Target, translation initiation factor IF-3 from Acholeplasmataceae (possibly a single domain): MEVLFIKNLNSKNENLVNEDIPFPKVLTIDANGDALGVLPTQEAVQKAYEAGYDLVCVAPQAKIPVCRFMDYAKYRYEQKKRAKDAKKNQKTITVKEIRLTPVMDTNDLNVRIKQGKEFLASGYKVKLTLNYRSRRMLATQGFDLTMINRYIEAVKEEAIVESEPKVDGRSATAILRPK

Starting binder: SNSGGESEEERRRVRRRLMKIAKELYITYPDEEELESMVEILRKNMSERHFRVFMESLERTKREYAAQ

The predicted pose of the binder on its target:
Amino acid sequence: MEVLFIKNLNSKNENLVNEDIPFPKVLTIDANGDALGVLPTQEAVQKAYEAGYDLVCVAPQAKIPVCRFMDYAKYRYEQKKRAKDAKKNQKTITVKEIRLTPVMDTNDLNVRIKQGKEFLASGYKVKLTLNYRSRRMLATQGFDLTMINRYIEAVKEEAIVESEPKVDGRSATAILRPK
Amino acid sequence: SNSGGESEEERRRVRRRLMKIAKELYITYPDEEELESMVEILRKNMSERHFRVFMESLERTKREYAAQ
């Protein structure tokens, strides 16, 4: 068997914990932040267990690896929550544009609605831009907002209208944010 | 908190332990950039009290080796 199930030692998202820590000795810090010294790893693991914690390697790349007592499940939950909140904030700053025309067939509209729903579900804001192709079209039909309003109605369960449709030049724009 | 209930003997023991750690780290990390990275890891994981004693110990260690 040449394929070893090497635990995810190169994973940046998970720590080495308890018996998975491969180092012979580690600088050990208890749950209160008090340094216990450089200890044999097996001793450090046992001390963490007796104190009701995991031994978690926080610096596996260091020449003297650093480990701390902590509740790893709680730590991992909080790290995932922070990453989720940061990603969501980053996505709500990013605006994705979806372009519409005053005359679109139903299939084209539905494709764009699906795309917008996916952006909103991922935390992006959506800018809807209704383009009037020519002055002749505007002169004949005026600023017909039916298509942009149909779009907004179709996504009303997923989005909040942050900016109502506004006409500017040869386009009308609206901003939607995730609900 | 009641952490100030430590005896004089306990405070001396903590200081000796952190001095030993600081000396070992200084010897282990001759590259200043690597040492600073390790110091930052300890700052994030040690209590303020232990980290302060560690930094005092590291400064003394640096002066001691500079005098060679």

The site is a patch of target strands carrying the nonpolar L27, I29, L36 and V66, along with R68. Two target loops border it, one with G33, D34 and A35, the other with A62, K63 and I64. The binder meets it with three helices and their connecting loops.

Every structure and outcome here is computed, so nothing said about binding has been measured. Each mutant is built from, and compared with, the best design so far, called the template.

The first mutant combines L18M in helix 1 with E34D and I41V in helix 2, and it comes out ahead in the prediction. Binder M18 rests against target A35, which leucine only grazed. The smaller valine at 41 still covers target A59 and V66, while the shorter acid at 34 gives up a salt bridge to target K63. The extra packing may help, though the credit cannot be divided. This becomes the template.

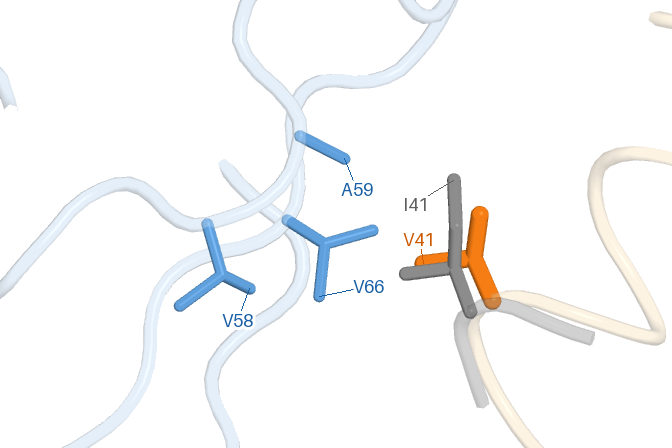
I41V beside target V58, A59 and V66, with the old side chain gray, the new one orange and target residues blue. Throughout, dashed lines are the polar contacts of just the one model drawn; a bond that most other predictions lack is treated as absent in the text.

Together, R17V, E24K and S47T are expected to reduce affinity sharply, and the model cannot place the binder reliably. In the template, binder R17 hydrogen-bonds to the backbone of target A35, E24 pairs with target K25, and the loop residue S47 bonds to target G33 and D34. Valine cannot make arginine's bond, lysine would face a like charge, and threonine might crowd the loop. Any of these could be responsible.

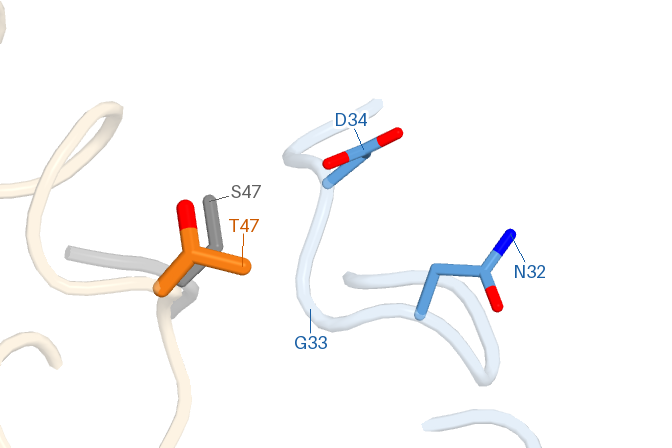
S47T with target N32, G33 and D34.

A mutant with I21G, N45Q and H50F ranks far lower, with no dependable pose. Glycine removes the side chain that lay on target L27 and G37, and tends to loosen a helix. Phenylalanine lacks the polar atoms with which binder H50, in helix 3, can bond to the backbone of target A35. N45 only brushes the target in this template, so its part is harder to judge.

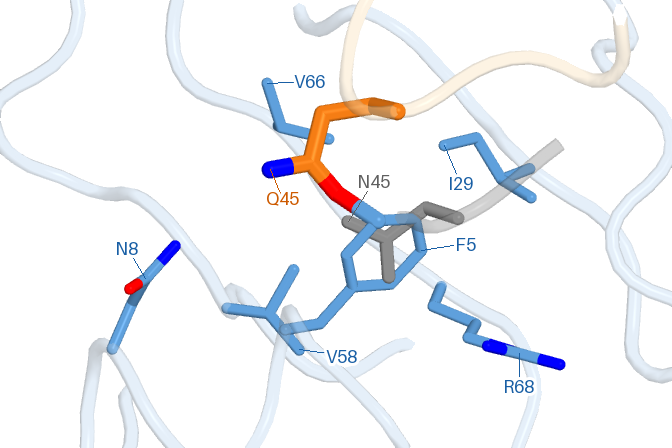
N45Q among target residues including I29, V58, V66 and R68.

Y29R, M46Q and S47D, all in binder loops, are predicted to diminish binding severely. No reliable complex emerges, leaving only the old contacts as clues. Binder Y29 lay against target K63 and hydrogen-bonded to the backbone of K63 and I64. Arginine would bring a positive charge to that lysine, just as aspartate at 47 would bring a negative one to target D34.

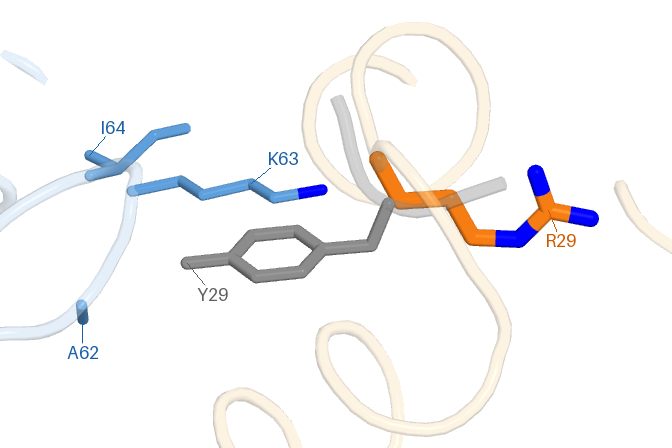
Y29R laid onto the template's pose, near target A62, K63 and I64.

With E24S, D34G and K44S, the prediction is about level, and the template stays. Binder position 24 loses its salt bridge to target K25 and most of its contact with I64. Positions 34 and 44 were only skimming target K63 and R68. These three side chains appear dispensable here, unless gains and losses cancel.

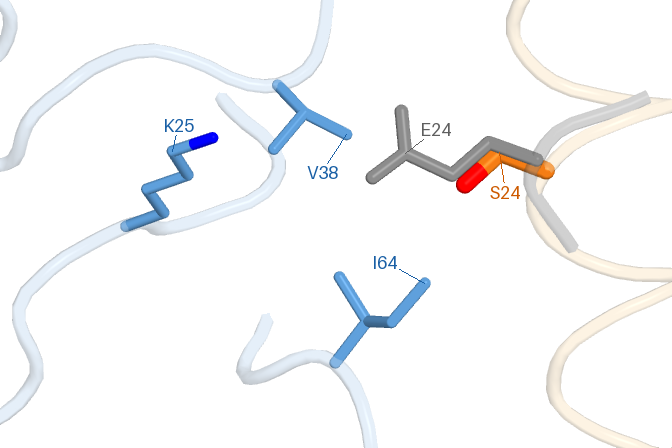
E24S with target K25, V38 and I64.

The combination of E24L, D34E and H50Q is expected to enhance affinity. Leucine offers target I64 a wholly nonpolar partner, and the longer acid at 34 restores the salt bridge to target K63. Glutamine keeps histidine's contacts, lying on target D34 and bonding to the A35 backbone. Elsewhere, binder M46 settles onto target I29, while M18 and I21 lose their packing on target A35 and G37. All three replacements enter the template, with none tested alone.

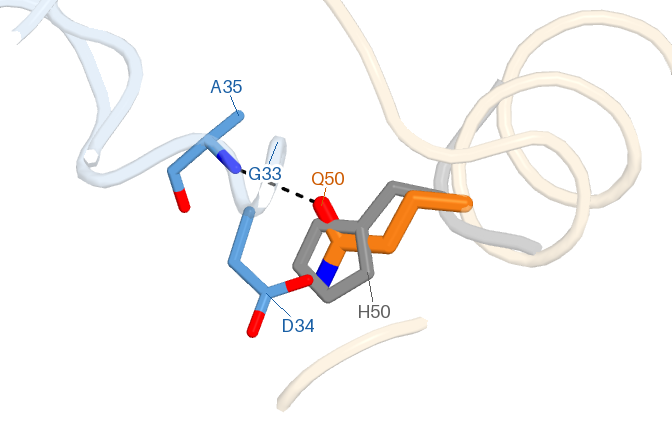
H50Q beside target G33, D34 and A35.

R16A, M38V and Q50H give a mutant that scores below this template. Binder M38, in helix 2, reached target I64 and V66, whereas the shorter valine merely brushes A62, a plausible cost. Position 16 has no lasting target contact with either residue. Histidine at 50 keeps glutamine's contacts, and binder M18 returns to target A35.

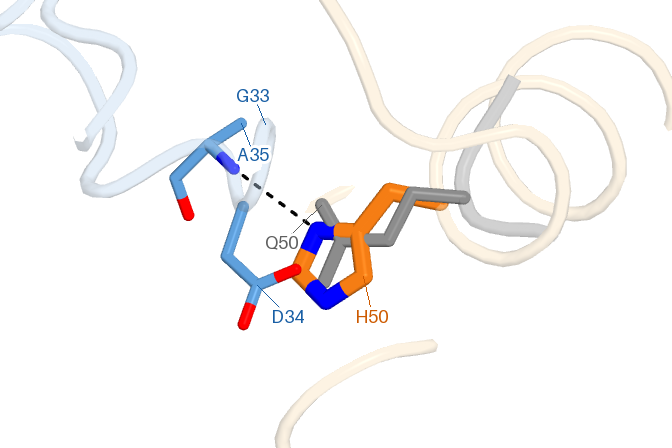
Q50H with target G33, D34 and A35.

Pairing S37A with Q50H also ranks lower. Binder position 37 stays clear of the target, which casts suspicion on histidine, although its own contacts match glutamine's. The visible differences lie nearby, where binder M46 leaves target I29 and M18 gains A35. Position 50 may influence how its neighbors sit, but an effect of S37A on the helix remains possible.

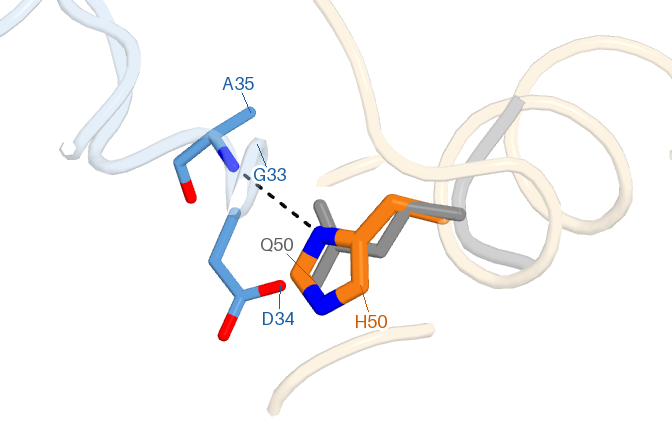
Q50H near target G33, D34 and A35.

The mutant carrying T28I, E34I and N45Y falls far behind in the prediction, and its placement is uncertain. Binder T28, at the end of helix 1, sat against target K63 and I64, while N45 lay on target R68 with a backbone hydrogen bond. Larger side chains may not fit there. Isoleucine at 34 also rules out the salt bridge, but earlier designs managed without it, so that loss alone seems an unlikely explanation.

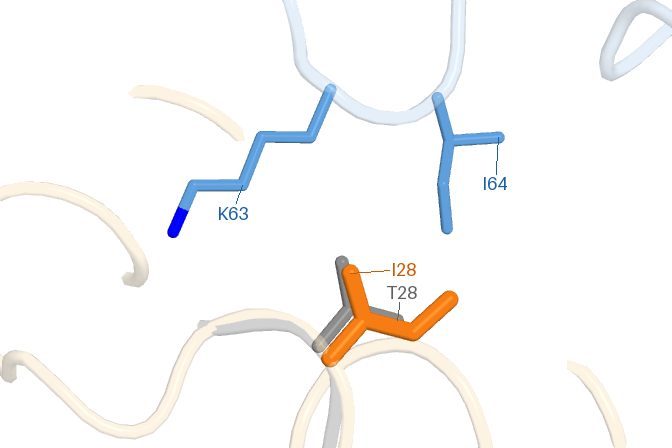
T28I laid onto the template's pose, beside target K63 and I64.

I27E and P30D, in helix 1 and the following loop, are predicted to boost binding. Neither position touches the target steadily before or after, and the only contact change is a lost backbone hydrogen bond between binder T28 and target K63. The contacts therefore do not explain the gain. Added negative charge near that lysine, or a change in the loop's shape, might contribute. Both replacements join the template.

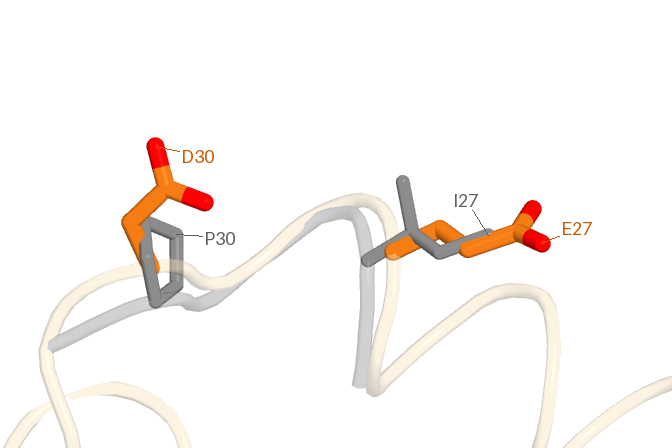
I27E and P30D, with no target residue close enough to be drawn.

A mutant with I21E, L25Q and M46F scores far below the new template. The binder shifts on the target, and its Y29 loses the hydrogen bond to the I64 backbone. Glutamate at 21 still lies on target L27, but a charge against leucine is probably costly. Binder Q25 grazes target L27, where leucine grazed I64. Phenylalanine at 46 covers both target I29 and A35, so a broader contact there does not rescue the set.

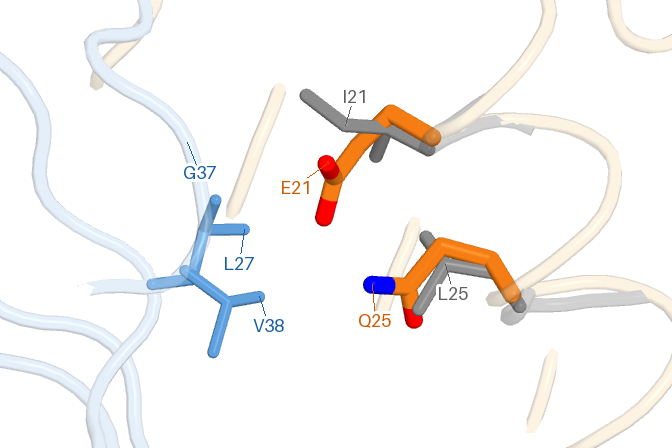
I21E and L25Q near target L27, G37 and V38, with the old binder laid onto the new pose.

T28A with Q50H is expected to reduce affinity. Alanine regains the backbone hydrogen bond to target K63 but gives up threonine's packing on K63 and I64. Histidine adds a hydrogen bond to target D34, and binder I21 recovers target G37, while M46 again comes off target I29. The lost packing may outweigh these additions.

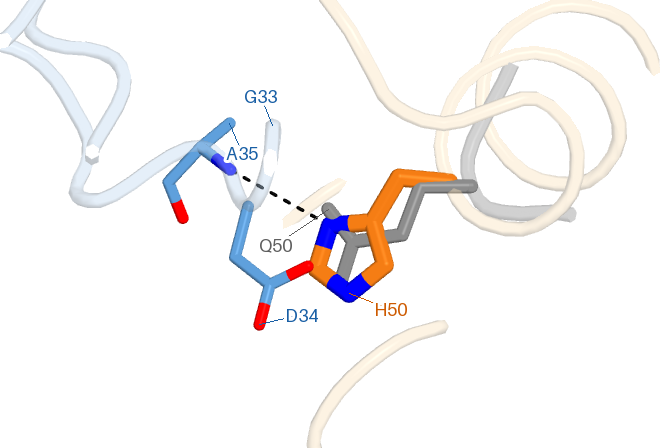
Q50H by target G33, D34 and A35, with the old binder laid onto the new pose.

The three replacements T28A, E33G and Q50H likewise come out behind the template in the prediction. Positions 28 and 50 behave as in the previous mutant, and position 33, in helix 2, has no steady target partner. Binder M18, L25 and L42 gain packing on target A35, I64 and V66, respectively, but Y29 loses its bond to the I64 backbone and M46 leaves I29. Those losses may matter more, or glycine may weaken the helix.

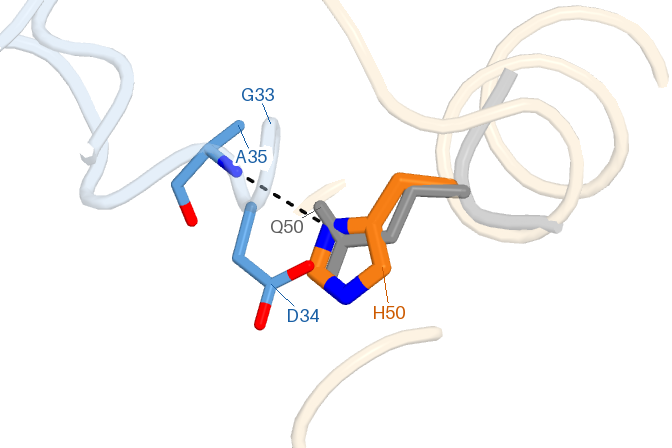
Q50H alongside target G33, D34 and A35.

Combining Y29N and Q50E is predicted to diminish binding greatly, leaving no trustworthy pose. Asparagine is probably too short to reproduce tyrosine's hold on target K63 and I64. Glutamate has glutamine's shape, but its side chain cannot donate a hydrogen bond to the target A35 backbone and would put a negative charge beside target D34. Both ends of the interface may suffer at once.

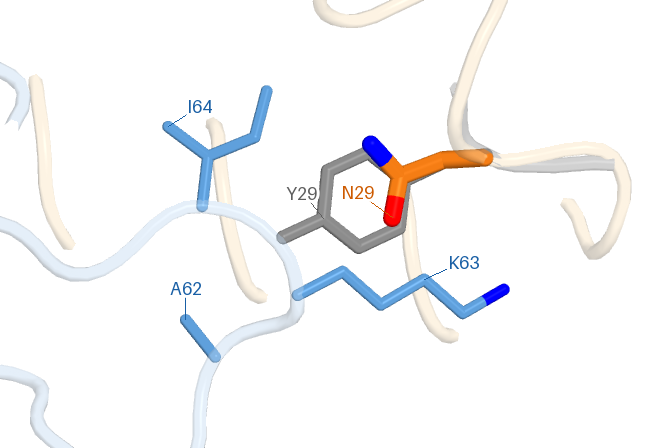
Y29N laid onto the template's pose, near target A62, K63 and I64.

M38F, K44Y and M46E rank far lower as a set, again without a reliable complex. The template's flexible methionines, M38 and M46, rest on target V66 and I29. A rigid ring may fit the first spot poorly, and a charge is an unlikely partner for the second. Binder K44 only skimmed target R68, so the contacts say little about tyrosine there.

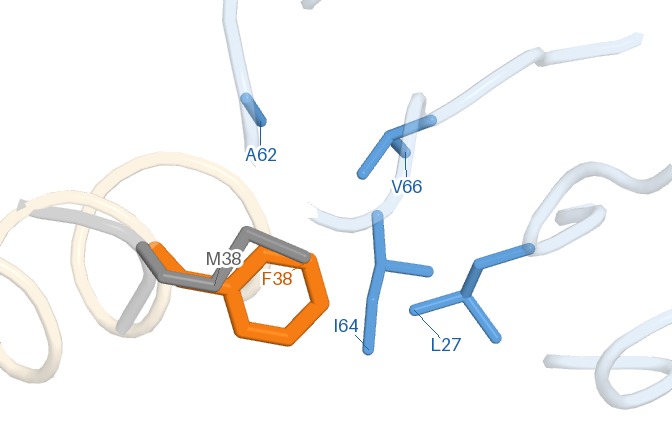
M38F laid onto the template's pose, among target L27, A62, I64 and V66.

The best design overall is the template carrying L18M, E24L, I27E, P30D, I41V and H50Q, with position 34 back at its original glutamate. It ranks far higher than the starting binder, and its interface is predicted with confidence.

Final binder: SNSGGESEEERRRVRRRMMKIAKLLYETYDDEEELESMVEVLRKNMSERQFRVFMESLERTKREYAAQ

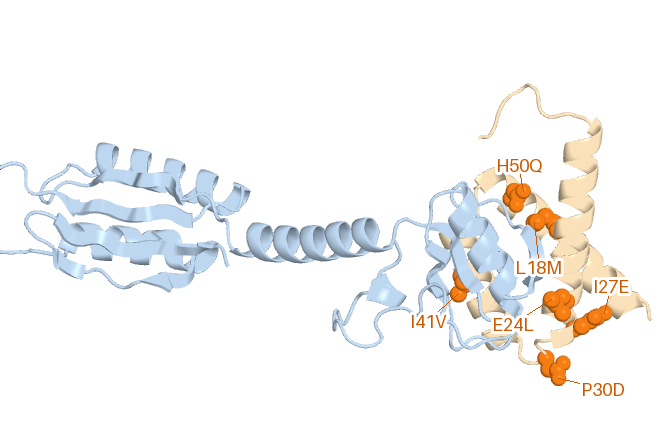
The whole final complex, with the target pale blue, the binder pale orange and side chains that differ from the start as orange spheres.

For this target, the predictions favor nonpolar, nonaromatic side chains across the middle of the site: binder I21 on target L27, L24 on I64, M38 on V66, V41 on A59 and V66, and M46 on I29. Positions 24 and 41 appear to tolerate some variation.

Around that core, they favor groups that hydrogen-bond to the target's loop backbones. Binder R17 and Q50 reach target A35, a small S47 sits against G33, and Y29 holds K63 and I64. Glutamine looks preferable at 50, since every return to histidine ranks lower, though always alongside other replacements. Compact polar T28 and N45 suit target K63 and R68. Binder E34 supplies a seemingly optional salt bridge to K63, and acids at 27 and 30 are favored as a pair despite making no steady contact.

The predictions argue against putting charges on the nonpolar patch, acids beside target D34 or bulky groups at 28 and 45, and against trimming I21 or M38 or replacing Y29. These warnings all come from combined replacements, so each is an inference about which change mattered.